Fitting a Nanobody to a Mixed Greasy and Charged Site on a Bacterial Peroxiredoxin

The target is a thioredoxin-dependent peroxiredoxin from a bacterium, a member of a family of enzymes that use a reactive cysteine to break down peroxides. The binder is a nanobody, a single antibody domain that meets its target mostly through three loops, CDR1, CDR2 and CDR3. Everything said here about binding, structures and outcomes alike, comes from computed models and not from measurements. Residues are numbered sequentially along each chain as shown, not by an antibody scheme.

Target sequence: MTPRKKPLQTGERAPDFTLDDQEGQPVASADLRREGCVVVYFYPKDDTPGCTVQACSFRDHFADFQDAGASVVGISSDSVASHRAFAERHRLPFTLLADRGGKVRAAFGVPKTLGLLDGRMTFVIDREGVVRHTFNSQIRARKHIEEALGVVRSLVG

Starting nanobody sequence: QVQLQESGGGLVQAGGSLRLSCAASGQTSSRYAMGWFRQAPGKEREFVALIFLFDGVTYYADSVQGRFTISRDNAETTVYLQMNSLKPEDTAVYYCAAYRLDKNGTKFTPQYWGQGTQVTVSS

A model of the two together, with the target as the first chain:
Amino acid sequence: MTPRKKPLQTGERAPDFTLDDQEGQPVASADLRREGCVVVYFYPKDDTPGCTVQACSFRDHFADFQDAGASVVGISSDSVASHRAFAERHRLPFTLLADRGGKVRAAFGVPKTLGLLDGRMTFVIDREGVVRHTFNSQIRARKHIEEALGVVRSLVG
Amino acid sequence: QVQLQESGGGLVQAGGSLRLSCAASGQTSSRYAMGWFRQAPGKEREFVALIFLFDGVTYYADSVQGRFTISRDNAETTVYLQMNSLKPEDTAVYYCAAYRLDKNGTKFTPQYWGQGTQVTVSS
Repeated sequence: MTPRKKPLQTGERAPDFTLDDQEGQPVASADLRREGCVVVYFYPKDDTPGCTVQACSFRDHFADFQDAGASVVGISSDSVASHRAFAERHRLPFTLLADRGGKVRAAFGVPKTLGLLDGRMTFVIDREGVVRHTFNSQIRARKHIEEALGVVRSLVG
Repeated sequence: QVQLQESGGGLVQAGGSLRLSCAASGQTSSRYAMGWFRQAPGKEREFVALIFLFDGVTYYADSVQGRFTISRDNAETTVYLQMNSLKPEDTAVYYCAAYRLDKNGTKFTPQYWGQGTQVTVSS
């Protein structure tokens, strides 16, 4: 898996990956894509205010993503145990993936903020692995959900 | 447009503690990252700690990890640096810095610096 200097853009093919979920089970991105579009969102760190708002917004709209045939996965460099606690605390129904060492984030080209803070960036990937949408913002946490949902709905129609 | 004022510096014996404060005046928002840098005589300014106000995430230099804690006053844009287990090597002028994110939270411009506060740790 090769790091990128710039984020993946719409029209590019996303790299495939396999990461452990909050239960310690491997999840392959290719498997997710067989069922429909995949919303992959990278976030900086479990249990911070912005990340909590974002995760809870995905939770609150989870049925809408399921109705559109889309999977949702959140990715950070936190441990499996941290993800489990975060998901349990906020009753998150979707998958959190542990990108220890940040290799998947680097392969997506997710930029760091001020060279320190892991980025907050959402990708919508279609069944063929092609990026159909990107949104990069550390601050506009709920906007990540609004845009992703709009895109996945348009892809079904 | 933001002015930064440090306080809390002084002389302390090794093993002691100090708490630095950085008060921001002017326009303040959650779109700031604020933190501390230090400069010892004859050395380049080095990173100490940073907190992103929009998310509360913190970062520390390896040399201070576990001894220093950066925090904020949520009611005001004031940032604190609690310095415990101080060593003579921590002697430096400590500068507060603020970085404003753009409206999307992806780029920082411009930087703001305080005038610095002296911390001296005697053996």

The site poses a mixed chemical problem. The target's Leu114, Leu116, Leu117 and Ile139 offer greasy surface that suits nonpolar side chains. Close by lie the positive charges of Lys45 and Arg120, the polar side chains of Thr48, Asn136 and Gln138, and the exposed backbone around Gly50 and Cys51. A binder has to cover the first kind of surface while giving the second kind suitable partners. The starting nanobody is the first current lead, and the model cannot place it on the target with any confidence, so its contacts are unknown. Each design below edits the current lead, which changes only when a design is predicted to be better.

1. The first design carries one edit, F52G, in the binder's CDR2. It is expected to reduce affinity, and the starting nanobody remains the current lead. The edit removes a large aromatic side chain and leaves glycine, which has none. A loss of greasy surface may be the reason, but neither the old residue nor the new one has a reliably modelled position, so the contacts cannot confirm it.

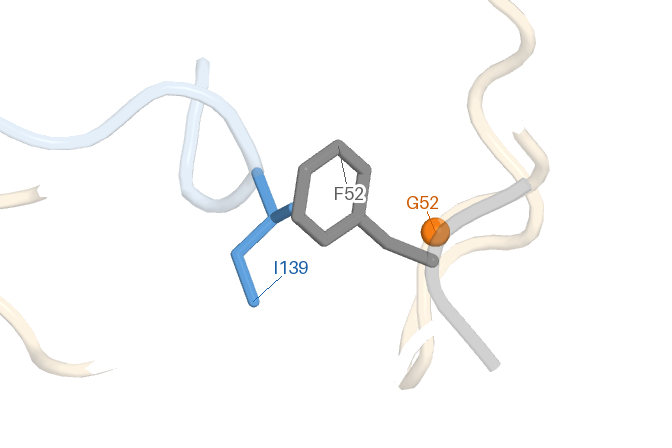
Close-up of F52G, with the old side chain in gray, the new residue in orange and the target's Ile139 in blue. Dashes in these pictures mark polar contacts in a single prediction; the text follows the consensus of the predictions, so the two can differ.

2. The next design combines F52W + F54V, both in CDR2. Predicted affinity falls, and the current lead stands. The first edit enlarges an aromatic side chain, and the second swaps an aromatic for a smaller, branched nonpolar one. Neither version of the loop is placed reliably, so the contacts offer no explanation, and the two edits cannot be separated.

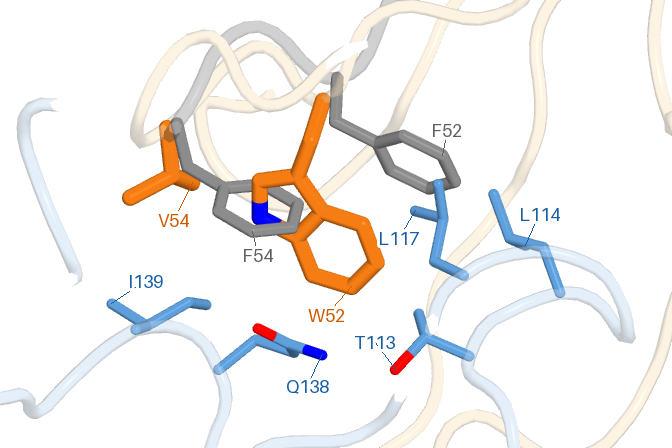
Close-up of F52W + F54V near the target's Thr113, Leu114, Leu117, Gln138 and Ile139.

3. This design pairs D55E in CDR2 with Y99F in CDR3. It is predicted to stabilize the complex by a large margin and becomes the current lead. The binder's Glu55 now forms a salt bridge with the target's Arg120, hydrogen-bonds to Thr48 and to the backbone of Gly50 and Cys51, and rests against Thr48 and Gly50. Phe99 lies against Leu114. Glutamate keeps aspartate's negative charge on a longer side chain, which probably suits this positive and polar corner, while phenylalanine lacks tyrosine's hydroxyl and suits a leucine. How much each edit contributes is unknown.

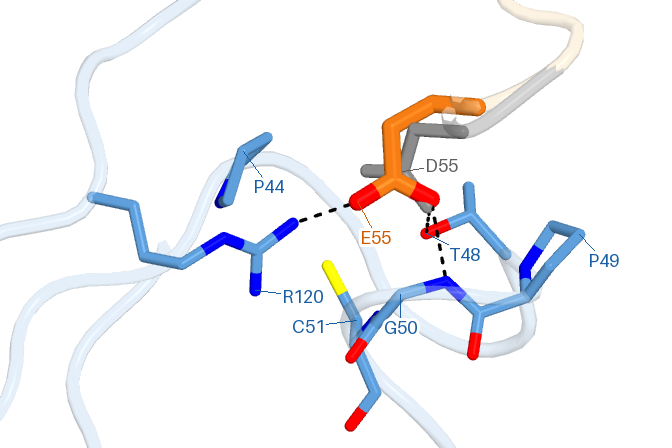
Close-up of D55E near the target's Pro44, Thr48, Pro49, Gly50, Cys51 and Arg120.

4. Here F52W + V57W place two tryptophans in CDR2. Predicted affinity falls steeply, and the current lead is kept. In that lead, Phe52 covers the target's Thr113, Leu114, Leu116 and Leu117, while Val57 sits against Lys45 and Leu117. With both edits, neither position is modelled reliably. Tryptophan is nonpolar enough for such a surface, so its bulk is the likelier problem, though the pair does not show which position suffers.

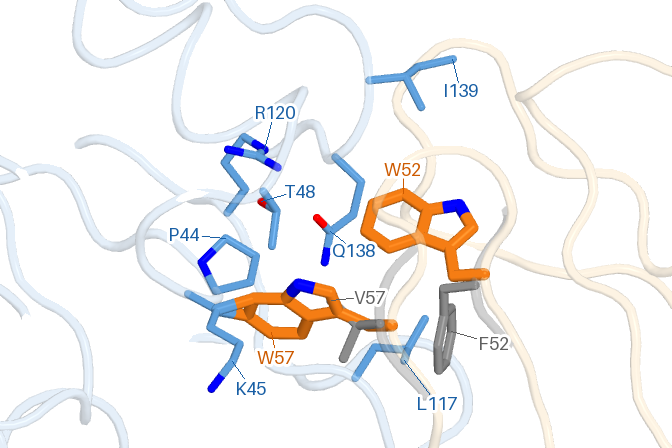
Close-up of F52W + V57W near the target's Pro44, Lys45, Thr48, Leu117, Arg120, Gln138 and Ile139.

5. A single edit, F54Y, adds one hydroxyl group to an aromatic ring in CDR2. The design is expected to reduce affinity, so the lead does not change. Phe54 had lain against the target's Leu117, Gln138 and Ile139. Tyr54 keeps Ile139 and gains Gly50 but gives up the other two, and the neighboring Glu55 loses its hydrogen bond to the backbone of Cys51. The added polar group may fit poorly beside this largely nonpolar surface.

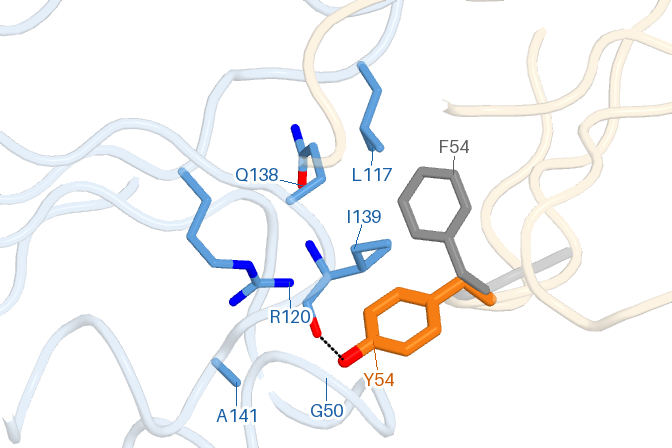
Close-up of F54Y near the target's Gly50, Leu117, Arg120, Gln138, Ile139 and Ala141.

6. The edits are V57I in CDR2 and N104P in CDR3. Predicted affinity rises, and this design becomes the current lead. Ile57 keeps the contacts of Val57 with the target's Lys45 and Leu117 and adds Thr48, as a slightly larger nonpolar side chain plausibly could. At position 104, the binder's backbone gives up a hydrogen bond to Ser137, while Pro104 rests against Asn136. Elsewhere, Leu101 now meets Leu114, and the backbones of Thr106 and Gly115 hydrogen-bond to each other. Phe54 trades Leu117 for Gly50, and Phe108 leaves Thr113. The gain belongs to the pair, not to either edit alone.

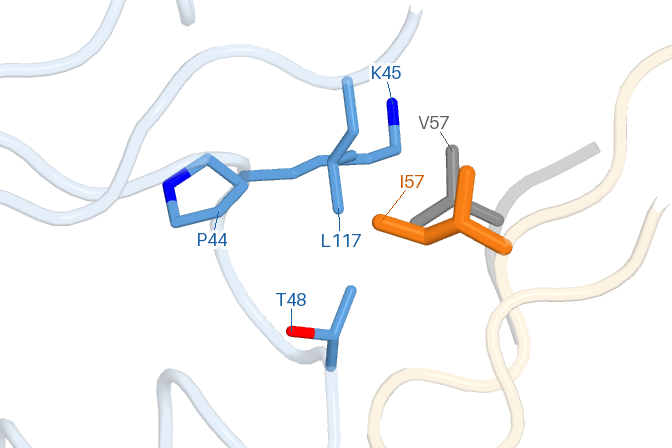
Close-up of V57I near the target's Pro44, Lys45, Thr48 and Leu117.

7. This design trims two side chains to alanine, with R31A in CDR1 and T106A in CDR3. Predicted affinity is essentially unchanged, and the current lead stays in place. Ala31 still rests against the target's Ile139, as Arg31 did, which suggests that the arginine's charge matters little in that contact. Ala106 loses the backbone hydrogen bond to Gly115 and only brushes Leu114. Either the bond counts for little in the prediction, or the two edits offset each other.

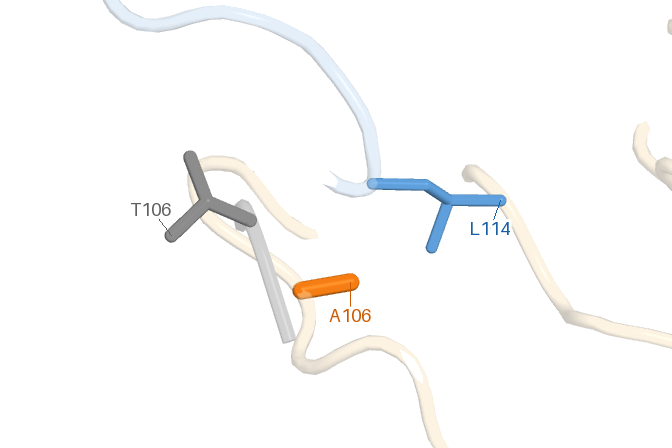
Close-up of T106A near the target's Leu114.

8. F52L in CDR2 is joined by G105P in CDR3. The pair is expected to reduce affinity, and the lead is retained. Leu52 keeps the target's Leu117 and gains Gln138 but loses the contact that Phe52 made with Thr113 and Leu114. Pro105 settles against Leu114, where Gly105 had made only slight contact. Tyr59 also loses its hydrogen bond to the backbone of Leu116, and Ile57 moves off Leu117. Leucine is nonpolar but smaller than phenylalanine and not aromatic, so it may cover less of this patch, although the proline could share the blame.

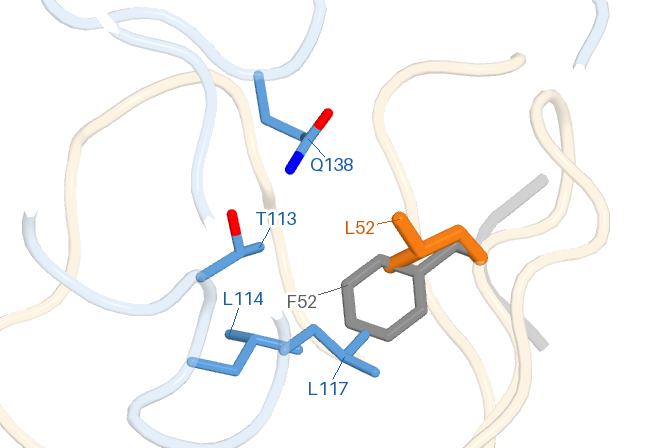
Close-up of F52L near the target's Thr113, Leu114, Leu117 and Gln138.

9. The edits are F52V in CDR2 and T106Y in CDR3. Together they are predicted to destabilize the complex severely, so the current lead carries on. Val52 touches only the target's Leu117, whereas Phe52 also covered Thr113 and Leu114. Tyr106 grazes Leu114, and the backbone hydrogen bond to Gly115 is gone. The smaller side chain at 52 probably leaves greasy surface uncovered, but the bulkier residue at 106 may also contribute.

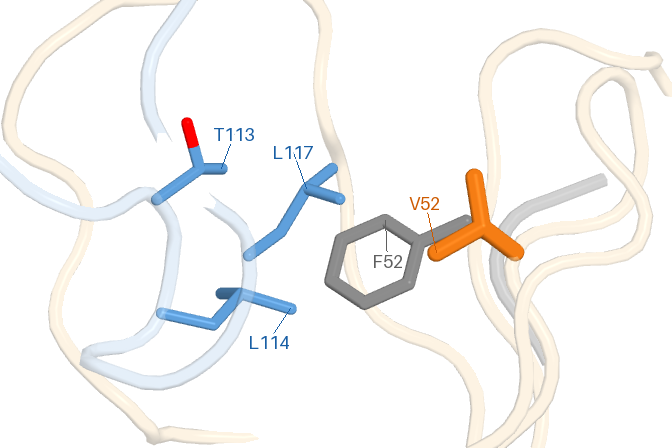
Close-up of F52V near the target's Thr113, Leu114 and Leu117.

10. F52R + F54S replace two aromatic residues of CDR2 with a charged and a small polar one. Predicted affinity drops sharply, and the lead is unchanged. Phe52 had covered the target's Thr113, Leu114 and Leu117, and Phe54 had rested against Gly50, Gln138 and Ile139. Neither replacement has a dependable modelled position. A likely reason is that the pair exchanges nonpolar surface for polarity and positive charge beside leucines and an isoleucine.

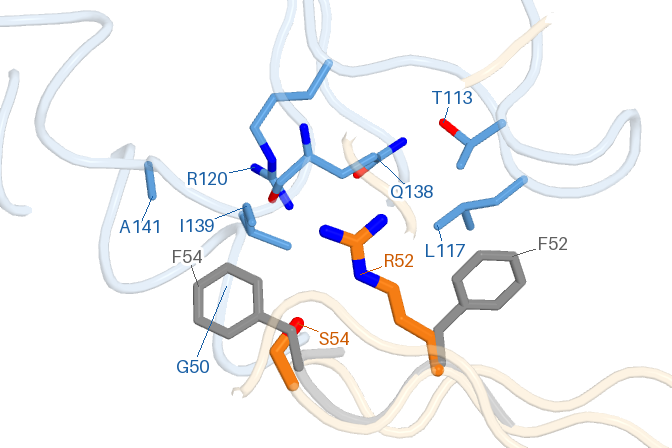
Close-up of F52R + F54S near the target's Gly50, Thr113, Leu117, Arg120, Gln138, Ile139 and Ala141.

11. This design joins L50D in CDR2 to G105F in CDR3. It is expected to reduce affinity greatly, and the current lead is kept. Leu50 had only light contact with the target's Leu114 and Leu116, while Asp50 sits against Leu116. Phe105 merely skims Thr113. Pro104 loses Asn136, Thr106 loses its backbone hydrogen bond to Gly115, and Asp102 gains Ile139. A negative charge set against a leucine is a plausible cause, though the edit at 105 cannot be cleared.

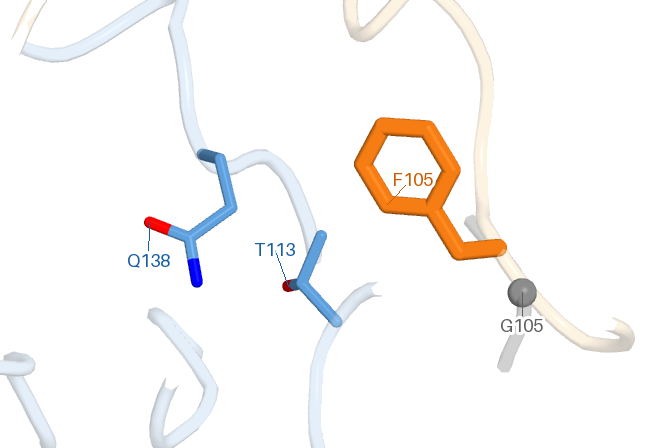
Close-up of G105F near the target's Thr113 and Gln138.

12. One edit, G105S, gives a CDR3 glycine a small polar side chain. Predicted affinity rises, and the design becomes the current lead. Gly105 had touched the target's Lys112, Thr113 and Leu114 only lightly. In the new model, the backbones of Ser105 and Leu114 hydrogen-bond to each other. That bond may account for the gain, but it does not involve the serine side chain, so the contacts leave open why serine in particular helps.

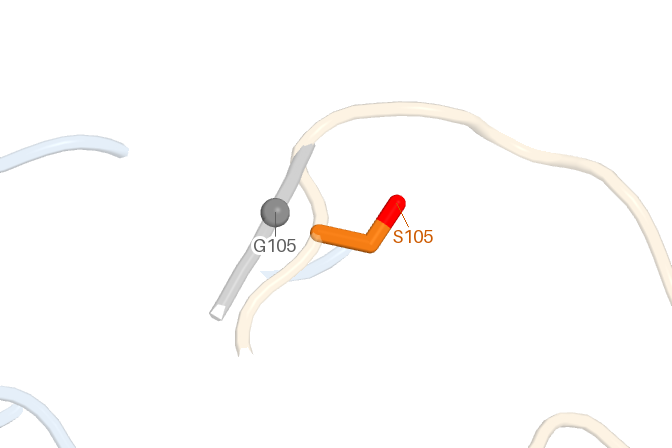
Close-up of G105S, where no target residue lies close enough to be drawn.

13. D102L exchanges a charged CDR3 residue for a nonpolar one. The design is expected to reduce affinity, and the lead holds. This happens even though Leu102 gains contact, lying against the target's Ile139 and Arg140 where Asp102 had only brushed Ile139. Phe52 also picks up Thr113. In exchange, Glu55 loses its hydrogen bond to the backbone of Cys51. That loss may outweigh the added surface, but the contacts do not settle the matter.

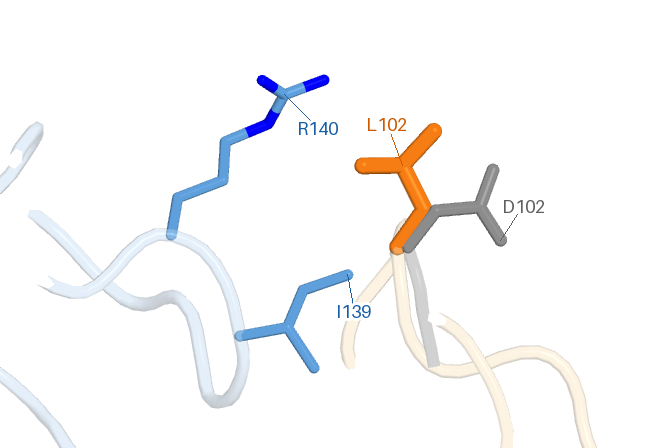
Close-up of D102L near the target's Ile139 and Arg140.

14. F52D in CDR2 is combined with F108G in CDR3. Predicted affinity falls heavily, and the current lead remains. Phe52 had rested against the target's Leu114 and Leu117, and Phe108 against Leu116. Asp52 now only skims Leu117, and Gly108 only skims Leu114. The whole binder shifts on the target, Tyr59 loses its hydrogen bond to the backbone of Leu116, and Leu101 leaves Leu114. Losing two aromatic side chains and gaining a charge near leucines probably explains much of this, but not how the blame divides.

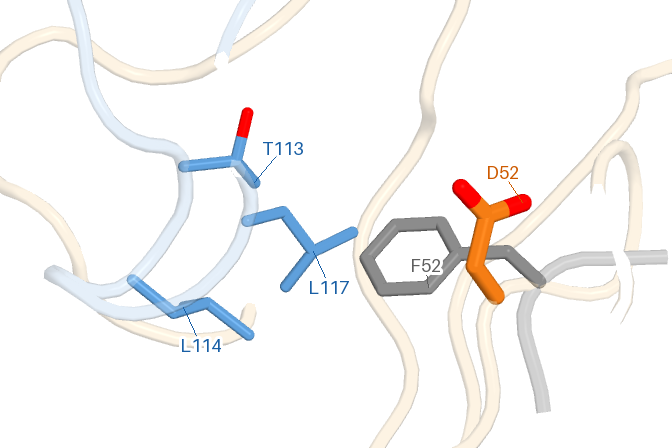
Close-up of F52D near the target's Thr113, Leu114 and Leu117.

15. The edits P104L + K107V both fall in CDR3. Predicted affinity falls, and the lead is not replaced. Leu104 rests against the target's Asn136 just as Pro104 did, and Val107 grazes Leu114 much as Lys107 did. The listed contacts are the same before and after, so they do not explain the result.

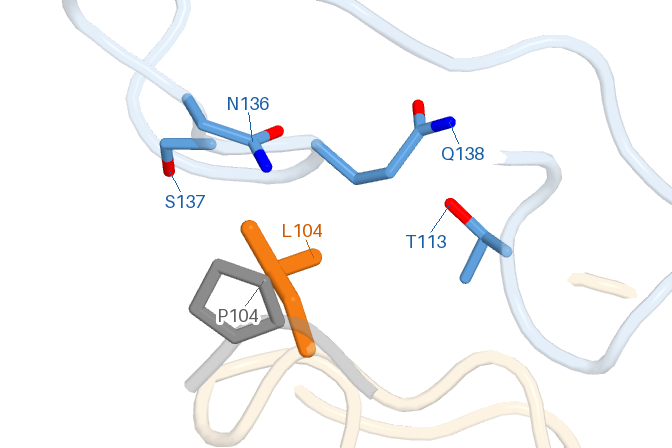
Close-up of P104L near the target's Thr113, Asn136, Ser137 and Gln138.

16. R31K in CDR1 accompanies L101A in CDR3. The design is expected to reduce affinity, leaving the current lead as it was. Lys31 has a weaker contact with the target's Ile139 than Arg31 had. Ala101 makes only faint contact with Thr113, Leu114 and Gln138, whereas Leu101 lay firmly against Leu114. Thr106 loses its backbone hydrogen bond to Gly115, while Phe52 gains Leu116 and Phe54 gains Leu117. The smaller side chain at 101 is a reasonable suspect, but the lysine came with it.

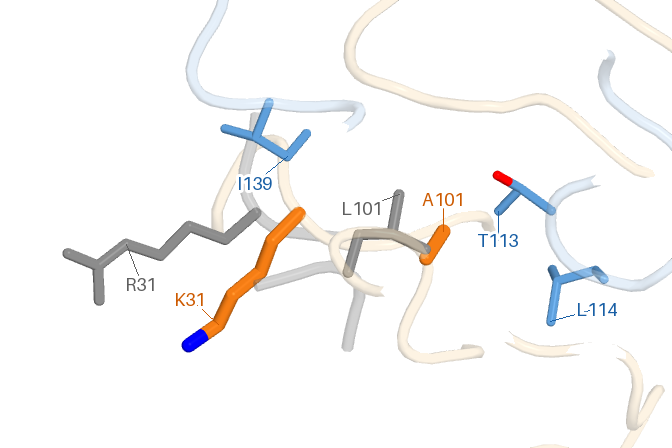
Close-up of R31K + L101A near the target's Thr113, Leu114 and Ile139.

17. E55W in CDR2 is paired with T106L in CDR3. Predicted affinity collapses, and the lead stays. Glu55 had held the salt bridge to the target's Arg120 and the hydrogen bonds to Thr48 and to the backbone of Gly50 and Cys51, while Thr106 shared a backbone hydrogen bond with Gly115. Neither new residue is placed reliably. Tryptophan carries no negative charge to pair with Arg120, which is probably a major part of the loss, though T106L may add to it.

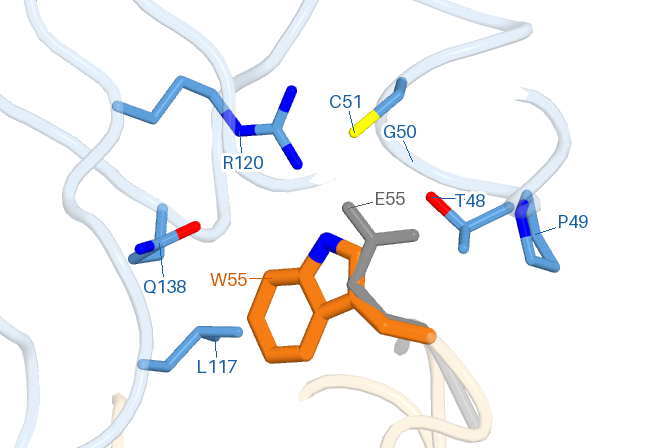
Close-up of E55W near the target's Thr48, Pro49, Gly50, Cys51, Leu117, Arg120 and Gln138.

18. L101M exchanges one nonpolar CDR3 side chain for another, longer one. It is expected to reduce affinity, and the current lead stands. Leu101 had rested against the target's Leu114, whereas Met101 lies against Gln138 and Ile139 instead. Because both residues are nonpolar, the change of partner, away from Leu114, is the likelier reason.

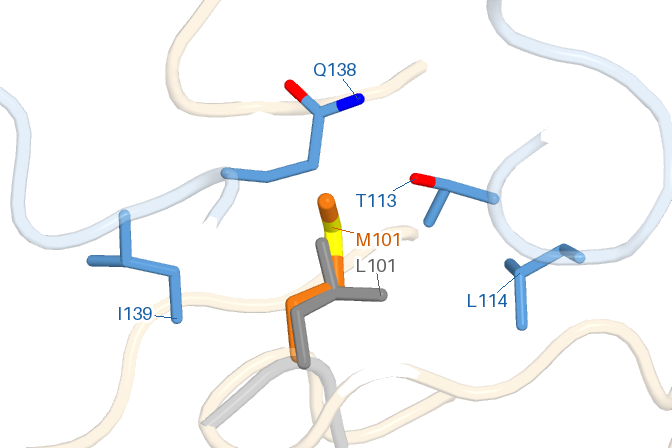
Close-up of L101M near the target's Thr113, Leu114, Gln138 and Ile139.

The overall best is therefore the design that carries D55E + Y99F, V57I + N104P and G105S together. Its predicted affinity is far above that of the starting nanobody, and its modelled interface is confident.

Final nanobody sequence: QVQLQESGGGLVQAGGSLRLSCAASGQTSSRYAMGWFRQAPGKEREFVALIFLFEGITYYADSVQGRFTISRDNAETTVYLQMNSLKPEDTAVYYCAAFRLDKPSTKFTPQYWGQGTQVTVSS

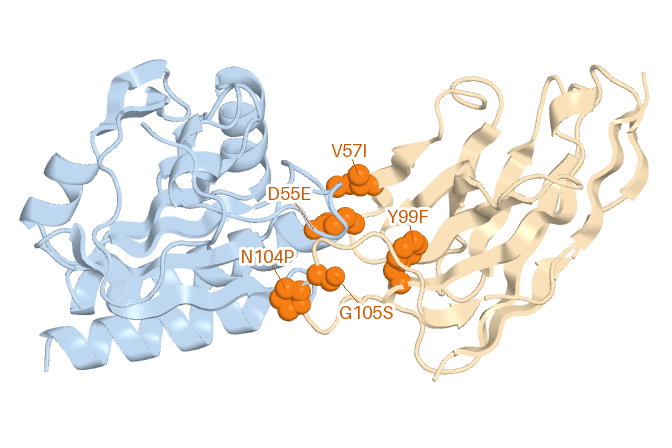
The whole final complex, with the target in pale blue, the binder in pale orange and the side chains that differ from the start shown as orange spheres.

What this target wants from a binder, as far as the predictions go, is a nonpolar surface with one well-placed negative charge. The predictions favor phenylalanine at position 52, against Leu114 and Leu117. Larger, smaller and charged replacements all fare worse there, although most came with a second edit. They also favor phenylalanine at 54, beside Gln138 and Ile139, where tyrosine alone is worse.

At position 55 they favor glutamate, whose charge and length suit Arg120, Thr48 and the backbone of Gly50 and Cys51. The evidence is strong in size but comes from paired edits. Isoleucine at 57, facing Lys45, Thr48 and Leu117, belongs to a favorable pair, while tryptophan there belongs to a very poor one.

In CDR3, leucine at 101 is favored for its contact with Leu114, and serine at 105 is the one improvement seen from a single edit. Phe99 and Pro104 arrived in successful pairs, so their own shares remain uncertain. Tyr59, which hydrogen-bonds to the backbone of Leu116, and Phe108, which rests against that residue, also appear worth keeping, though Tyr59 was never edited and Phe108 only in a pair. Position 31 looks more tolerant, since alanine there, together with T106A, changes little.

The predictions advise against charge facing the leucines, bulk forced into CDR2, and the loss of the acid at 55. They also caution that added contact is not always a gain, since D102L touches more of the target and is still predicted to bind less well.